Scientist: Which surface of the target does this antibody Fv cover?

Colleague: It covers a patch of the bacterial peptide chaperone PqqD where helices and strands meet a polar loop, with charged side chains around a few hydrophobic ones. Nothing here is measured in a lab; every structure and outcome is a computer prediction.

Scientist: The target sequence is MEISPVPNDGAAADPAATPRPTPPAVPPSGHPALSRHVRMRFDRTRERYVLLGPESVIVLNPTGADILGLCDGQRTVSDVAAELQGRYDRVVDDEVATFLARLVANRCVEIDDGP

The starting binder is VH: QVQLVQSGAEVKKPGSSVKVSCKASGYDLYNGHLHWVRQAPGQGLEWIGYINQDFDATEYNQKFKDKATITADESTNTAYMELSSLRSEDTAVYYCARLRRKKSYWGQGTLVTVSS VL: DIQMTQSPSTLSASVGDRVTITCSASSSSNNLHWYQQKPGKAPKLLIYTTKYLASGVPARFSGSGSGTEFTLTISSLQPDDFATYYCHQMSLFPYTFGQGTKVEVK

Folding the sequences together gives this model.
């Protein structure tokens, strides 16, 4: 059940598409994962993956879904970018970092960066 | 406390299939990745693949993509790995594992023996 | 695939010895882990992310390295340390293990 407004195009934007004002940078050595109470599901009506929080829904584009599918708390931000560089045959480091920074600001992603 | 409890040992004939289960407790499968790893007798560890319940998606080591099928049942918090077209070379202990950065949790292993 | 080559394959040692195991990756990895395995048991995480001790792991274990070359060191081998050790990279699919290093009684 969707309980909150769908974010505007900027909030759900493809991390490779449009630069936005960036929250504080995520460290390349950090290990991203979805926050404990956030789930990602394919929504057949929207034909998009969505992030489901307790009271919110964020619509993802295909690149955002690919990034989050690699965020297993093991891979670093750099590892995620490198995997997608191989898949897309282009450099995506800044796009990955920018997208993850927005999701950290929205409390959808947590980054483990330390001992 | 995170625990992974696997189904019991199986003895199978060549050409058949087997489905190994891995029931998770103390953590929800949709909250991360569950990996499968095998170890043939006297051999090292081989990563088979994982399922990510958050994305309803699987990734496989290319070596196993036509051998293994990884699934999960969210309602029972149980993951499965089916091995098809079994051969004697598939004889191994199969582990499920939650591989967190700072901690790993492993099932007890399931011995699958393939013999005539 | 990233190839992970451990050296040596087998190591004979006595209690009290300094033991060094190396792991060489065919391409750079920033996400390398070390596991210990005893017969009939699942692997146990020792070192995560090259150099950090997992919870409950004795301080005699240490890890180091960068890029393609990594080392696990046991500063003074104890009876409980006779086991097989694996390096494991989780940077790029497939997540490959080294072939293992068996540390056995001299």
């Amino acid at each position: 059940m969707e309980i909150s407004p769908v974010p505007n195009d900027g909030a759900a934007a493809d991390p490779a598409a449009t630069p936005r004002p960036t929250p504080p940078a995520v460290p390349p050595s950090g290990h991203p994962a979805l926050s404990r109470h956030v789930r990602m599901r394919f929504d057949r009506t929207r034909e998009r993956y969505v992030l489901l929080g307790p009271e919110s829904v964020i619509v993802l584009n295909p690149t955002g879904a690919d990034i989050l599918g690699l965020c297993d708390g093991q891979r670093t931000v750099s590892d995620v970018a490198a995997e997608l560089q191989g898949r897309y045959d282009r450099v995506v480091d800044d796009e990955v970092a920018t997208f993850l920074a927005r999701l950290v600001a929205n409390r959808c992603v947590e980054i483990d960066d330390g001992p | 406390q995170v625990q992974l409890v696997q189904s019991g040992a199986e003895v199978k004939k060549p050409g058949s299939s087997v489905k190994v289960s891995c029931k998770a407790s103390g953590y929800d499968l949709y909250n991360g990745h569950l990996h499968w790893v095998r170890q043939a007798p006297g051999q090292g560890l081989e990563w088979i693949g994982y399922i990510n319940q958050d994305f309803d998606a699987t990734e496989y080591n290319q070596k196993f993509k036509d051998k293994a099928t990884i699934t999960a049942d969210e309602s029972t918090n149980t993951a499965y790995m089916e091995l098809s077209s079994l051969r004697s070379e598939d004889t191994a202990v199969y582990y499920c594992a939650r591989l967190r950065r700072k901690k790993s949790y492993w099932g007890q292993g399931t011995l699958v023996t393939v013999s005539s | 695939d990233i190839q992970m080559t451990q050296s040596p394959s087998t190591l004979s040692a006595s209690v009290g010895d300094r033991v060094t195991i190396t792991c060489s990756a065919s391409s750079s990895s920033n996400n390398l882990h070390w596991y210990q395995q005893k017969p009939g048991k699942a692997p146990k995480l020792l070192i995560y992310t090259t150099k950090y001790l997992a919870s409950g792991v004795p301080a005699r274990f240490s890890g180091s390295g960068s890029g393609t070359e990594f080392t696990l060191t046991i500063s003074s081998l104890q009876p409980d340390d006779f086991a097989t050790y694996y390096c494991h990279q989780m940077s790029l699919f497939p997540y490959t293990f080294g072939q293992g290093t068996k540390v056995e009684v001299k």

Numbering runs sequentially along each chain. HC and LC mark the binder's heavy and light chains, and unmarked residues are the target's. If we introduce LC Thr49→His, should we expect the binder to improve?

Colleague: No, expect a steep decline. This CDR-L2 threonine only grazes His31, and the mutant has no reliable pose. A bulkier ring may not fit, though so faint a contact explains little.

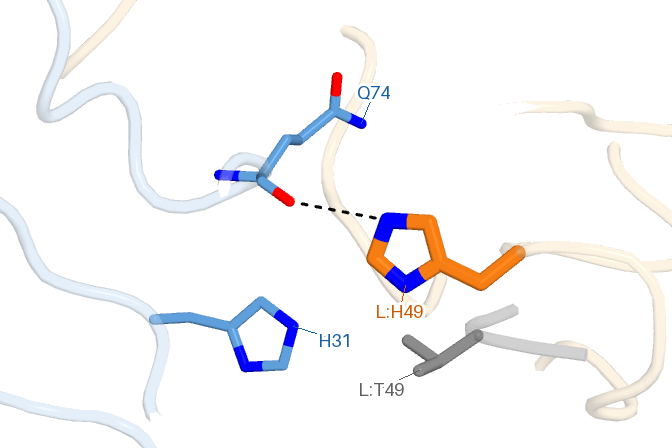
LC Thr49→His is shown near His31 and Gln74, with the old side chain gray, the new one orange and target residues blue. These views use one predicted model apiece and draw its polar contacts as dashes; the text follows the consensus of the predictions, so the two can differ.

Scientist: Will HC Tyr50→Phe let the binder engage the target more strongly?

Colleague: No, far less strongly, by prediction. The CDR-H2 tyrosine lightly brushes Gly69 and Arg75, yet with phenylalanine the binder cannot be placed with confidence. Only the hydroxyl is removed, which suggests that a polar tip matters here.

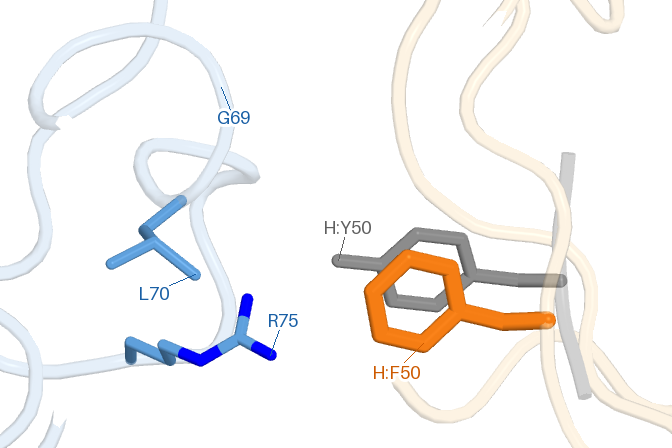
HC Tyr50→Phe is shown with Gly69, Leu70 and Arg75.

Scientist: I'm curious whether HC Arg101→Gly leaves the target bound more firmly than the working design does.

Colleague: No, the predicted hold is much weaker. This CDR-H3 arginine forms a salt bridge with Asp112 and hydrogen bonds to His31 and the Gly114 backbone. Glycine has no side chain to do that work and may also loosen the loop. No dependable pose remains.

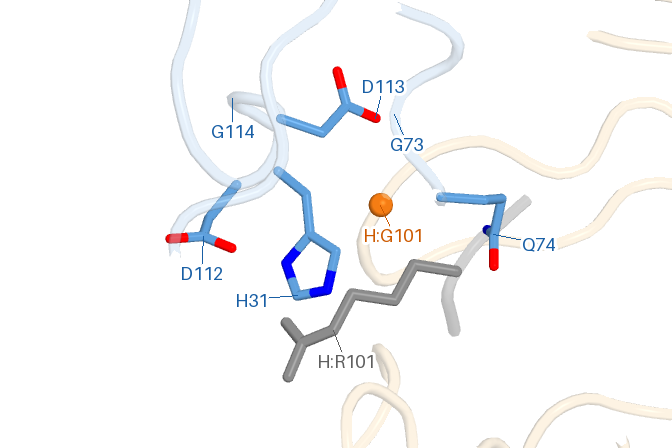
HC Arg101→Gly is shown with nearby residues including His31, Asp112 and Gly114.

Scientist: Is it correct to say that HC Phe55→Lys with LC Phe93→Tyr outperforms the working design?

Colleague: No, it is predicted to underperform badly, and its placement is uncertain. HC Phe55 in CDR-H2 rests on a hydrophobic patch of Leu34, Met40, Leu68 and Gly69, while LC Phe93 in CDR-L3 lies against Arg75. Putting a charge on that patch is plausibly costly, but the two changes cannot be separated.

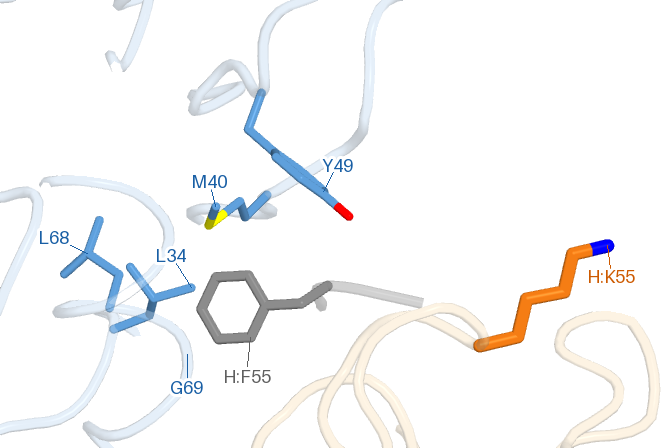
HC Phe55→Lys is laid onto the earlier design's pose, beside Leu34, Met40, Leu68 and Gly69.

Scientist: Would the binder bind better or worse after HC Tyr30→His?

Colleague: Much worse, the prediction says. The CDR-H1 tyrosine lies against Arg39, and aromatic rings pair well with arginine's flat, charged end. The smaller histidine may be a poor substitute, and it yields no convincing complex.

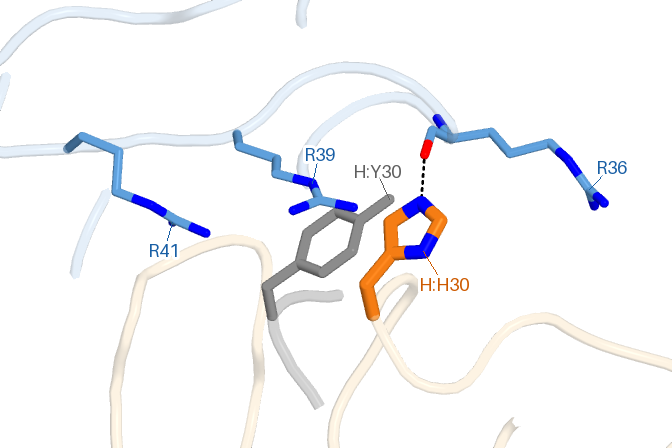
HC Tyr30→His is shown with Arg36, Arg39 and Arg41.

Scientist: If we introduce LC Met90→Leu, should we expect an improvement?

Colleague: Yes, improvement is expected, and the change enters the working design. Both side chains sit against Gln74 from CDR-L3. Elsewhere, HC Tyr50 gains a hydrogen bond to Asp72, LC Asn31 settles against Gln74, and LC Tyr48 meets Pro115. The branched, less flexible leucine may help seat the surrounding residues.

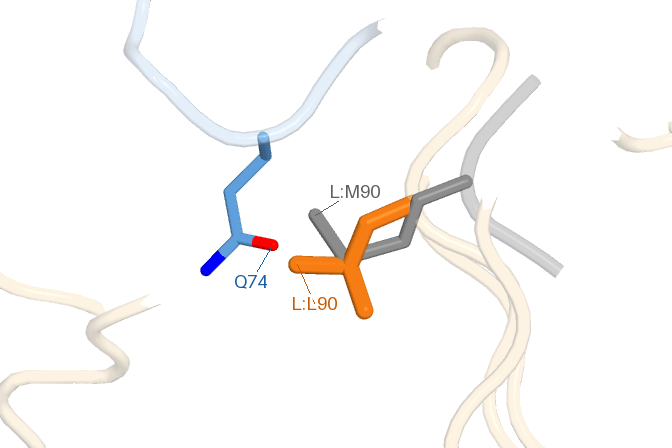
LC Met90→Leu is shown beside Gln74.

Scientist: Will HC Tyr30→Arg let this new working design engage more strongly?

Colleague: No, predicted binding falls sharply, with no trustworthy pose. The ring against Arg39 gives way to a like charge, which could repel it. Since histidine also fares poorly, the position seems to favor tyrosine's broad ring or its hydroxyl.

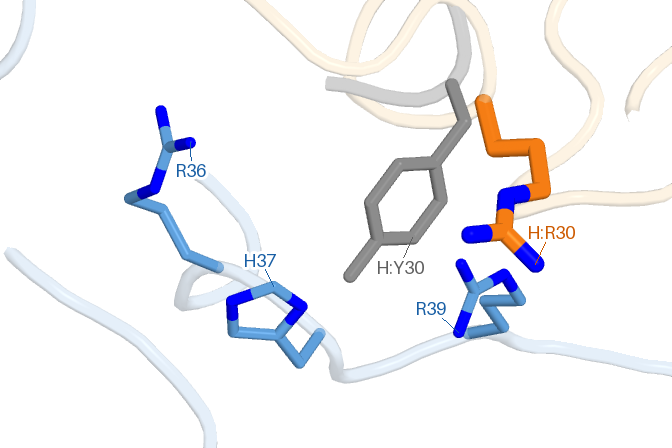
HC Tyr30→Arg is shown with Arg36, His37 and Arg39.

Scientist: I wonder whether HC Arg100→Tyr leaves the target bound more firmly.

Colleague: No, far less firmly, as modelled. In the working design this CDR-H3 arginine only skims Gln74, so lost contacts hardly explain why the pose becomes unreliable. A rigid ring might crowd the loop.

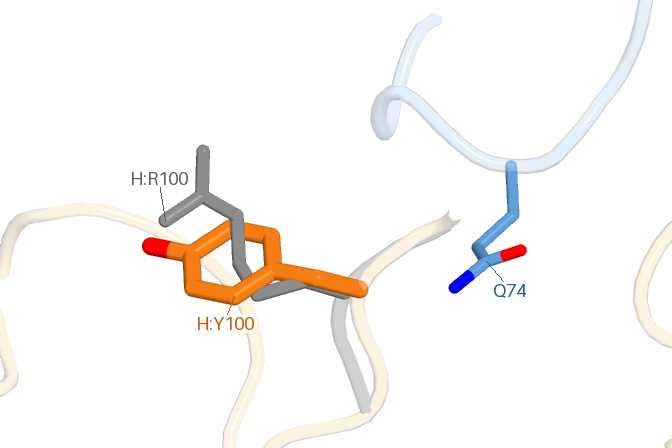
HC Arg100→Tyr is laid onto the earlier design's pose, near Gln74.

Scientist: Is it fair to say that LC Asn30→Lys with LC Leu90→His outperforms the working design?

Colleague: No, it is expected to fall far short. LC Asn30 in CDR-L1 touches Thr76 and hydrogen bonds to Asp79, while LC Leu90 presses against Gln74. Lysine could in principle pair with Asp79, but there is no credible pose to show it. Either change could be responsible.

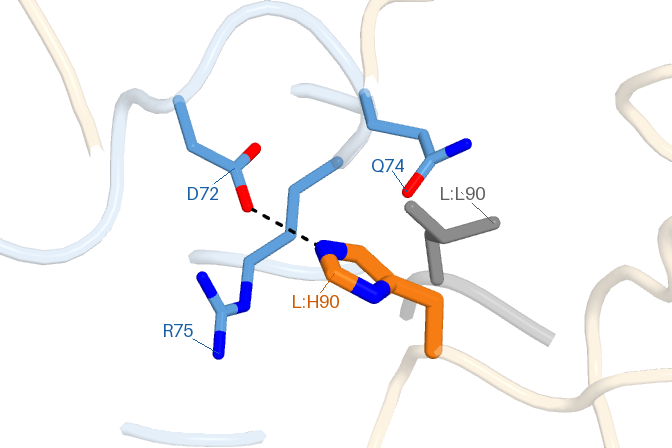
LC Leu90→His is shown with Asp72, Gln74 and Arg75.

Scientist: Would binding be better or worse after LC Tyr52→Asn and LC Ser91→Tyr?

Colleague: Much worse, by prediction, and the binder's position is left in doubt. LC Tyr52 in CDR-L2 covers Gly114 and Pro115. LC Ser91 in CDR-L3 hydrogen bonds to Asp79 and, through its backbone, to Arg75. Removing a ring from proline could hurt, as could forcing one into a small polar site.

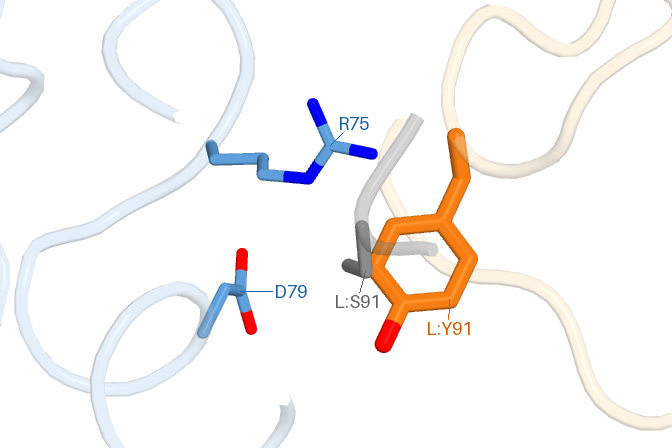
LC Ser91→Tyr is shown with Arg75 and Asp79.

Scientist: If we introduce HC Ala57→Lys, should the binder improve?

Colleague: Yes, a gain is predicted, and the lysine joins LC Leu90 in the working design. Neither side chain at this CDR-H2 position touches the target consistently. Elsewhere, LC Leu92 now meets Ala82 and the LC Phe93 backbone bonds to Glu83, while HC Gln53 loses a backbone hydrogen bond to Arg41 and LC Tyr52 leaves Gly114. The benefit appears indirect, and the contacts do not establish its cause.

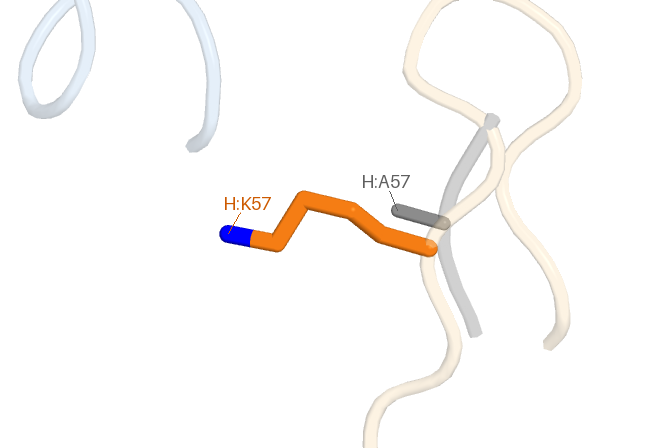
HC Ala57→Lys is shown with no target residue close enough to draw.

Scientist: Will LC Leu90→Trp with LC Ser91→Trp let the binder engage more strongly?

Colleague: No, much less strongly in the prediction. The tryptophans still touch Gln74 and Asp79, respectively, but the serine's hydrogen bonds vanish. HC Lys102 also loses its salt bridge to Asp112 and its bond to the Pro115 backbone. Despite new contacts, including some at Arg41, the added bulk probably disturbs a close polar fit.

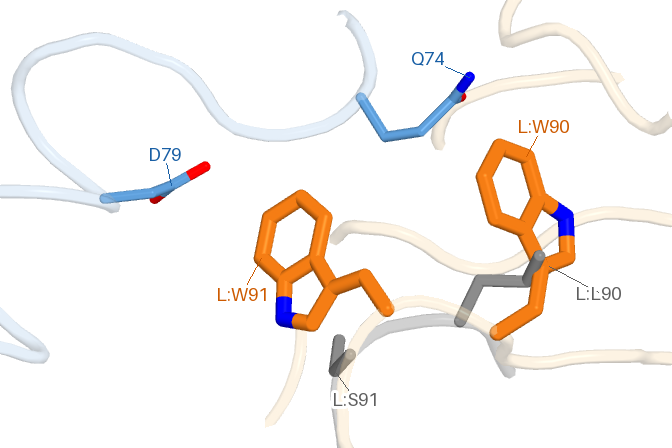
LC Leu90→Trp and LC Ser91→Trp are shown with Gln74 and Asp79, the old binder laid onto the new pose.

Scientist: I'm curious whether LC Asn31→Tyr gives a firmer hold than the working design has.

Colleague: No, the computed hold is weaker. This CDR-L1 asparagine touches His31 and hydrogen bonds to both the backbone and side chain of Gln74. Tyrosine instead lies against Gln74 and Arg75, bonding to Asp79 and the Thr76 backbone. The pose shifts, and HC Leu99 loses its backbone bond to Gln74. The new bonds apparently cannot make up for those around that glutamine.

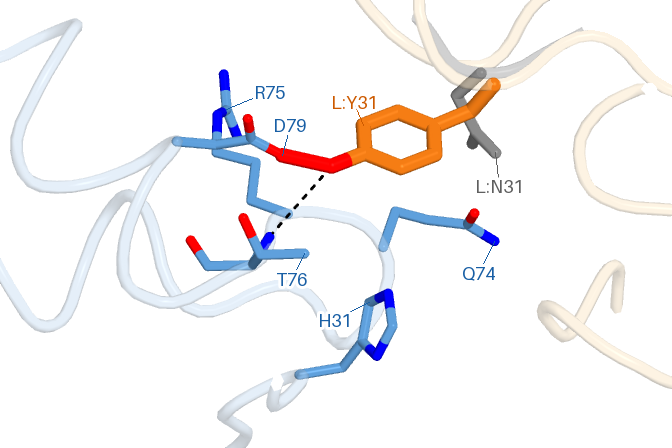
LC Asn31→Tyr is shown with His31, Gln74, Arg75, Thr76 and Asp79, the old binder laid onto the new pose.

Scientist: Is it correct that HC Asn52→Asp with LC Ser91→Tyr outperforms the working design?

Colleague: No, it is predicted to do far worse, without a dependable pose. HC Asn52 in CDR-H2 has no lasting target contact, whereas LC Ser91 bonds to Arg75 and Asp79. Every mutant with a large ring replacing that serine fares badly, but each carries another change, so crowding remains an inference.

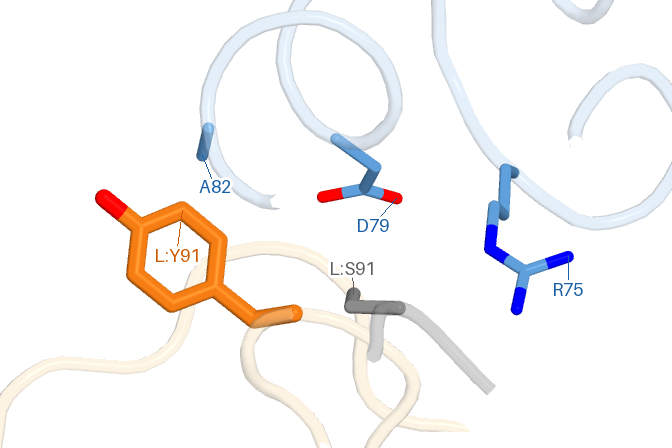
LC Ser91→Tyr is shown with Arg75, Asp79 and Ala82.

Scientist: Would the binder bind better or worse after HC Asp54→Lys?

Colleague: Far worse, as modelled. The CDR-H2 aspartate forms a salt bridge with Arg39. Lysine gives that up for hydrogen bonds to the backbones of Leu34, Ser35 and Arg36, while LC Asn31 loses a bond to Gln74 and HC Tyr50 its packing against Asp72. Matching charge near Arg39 seems to matter more than collecting new contacts.

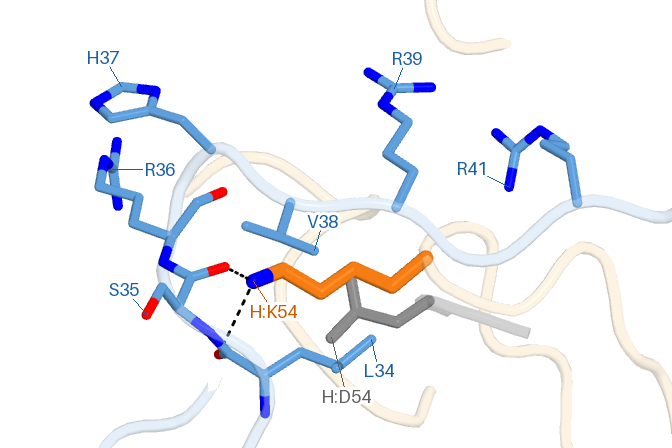
HC Asp54→Lys is shown with residues including Leu34, Ser35, Arg36 and Arg39.

Scientist: If we introduce HC Phe55→Leu and HC Arg100→Glu, should we expect improvement?

Colleague: Yes, improvement is expected, and both enter the working design. Leucine stays hydrophobic, touching Leu34 and Gly69 where phenylalanine touches Met40, Leu68 and Gly69. Glutamate bonds to Gln74 through its own backbone, where arginine only skims it. HC Gln53 and HC Asp56 also gain contacts with Arg41. Neither change can be credited alone.

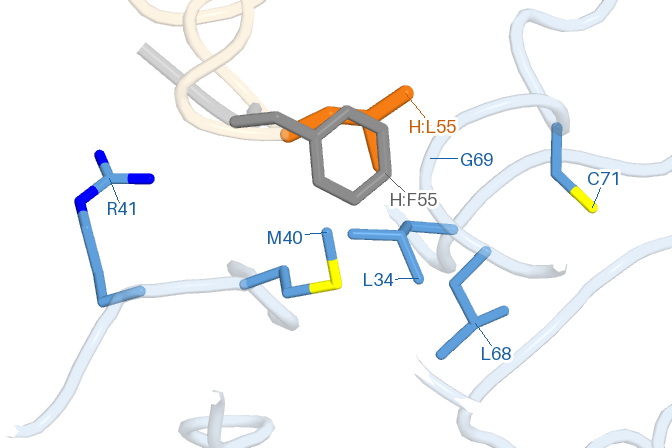
HC Phe55→Leu is shown with residues including Leu34, Met40, Leu68 and Gly69.

Scientist: Which design comes out best overall?

Colleague: The one carrying LC Met90→Leu, HC Ala57→Lys, HC Phe55→Leu and HC Arg100→Glu. It is predicted to be far better than the start, with a confidently modelled interface. Its sequence is VH: QVQLVQSGAEVKKPGSSVKVSCKASGYDLYNGHLHWVRQAPGQGLEWIGYINQDLDKTEYNQKFKDKATITADESTNTAYMELSSLRSEDTAVYYCARLERKKSYWGQGTLVTVSS VL: DIQMTQSPSTLSASVGDRVTITCSASSSSNNLHWYQQKPGKAPKLLIYTTKYLASGVPARFSGSGSGTEFTLTISSLQPDDFATYYCHQLSLFPYTFGQGTKVEVK

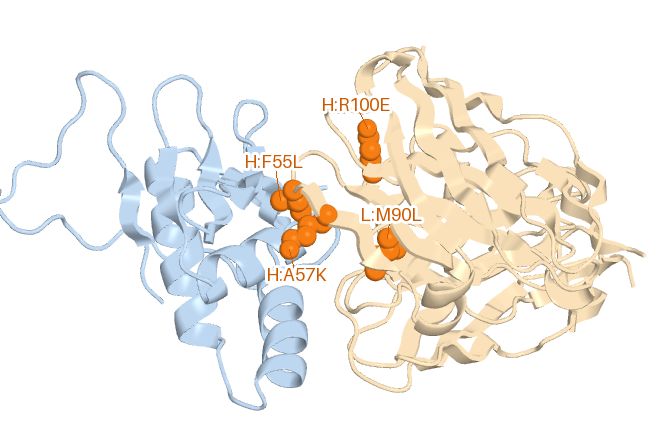
The final complex is shown with the target pale blue, the binder pale orange and side chains that differ from the start as orange spheres.

Scientist: So what does this target want from a binder?

Colleague: The predictions favor a close polar fit around Asp72, Gln74 and Arg75. LC Asn31, LC His33 and the backbones of HC Leu99 and HC Glu100 hydrogen bond to Gln74, with a compact leucine beside it at LC position 90. HC Tyr50 and LC Tyr95 offer hydroxyls to Asp72, and the small LC Asn30 and LC Ser91 bond to Asp79.

Around that center they favor complementary charges, with HC Arg101 and HC Lys102 facing Asp112 and HC Asp54 facing Arg39. They also favor tyrosine at HC position 30, a hydrophobic side chain at HC position 55 and, indirectly, lysine at HC position 57. They argue against crowding the Gln74 loop with large rings, putting positive charge beside Arg39, or removing the HC Tyr50 hydroxyl or the HC Arg101 side chain.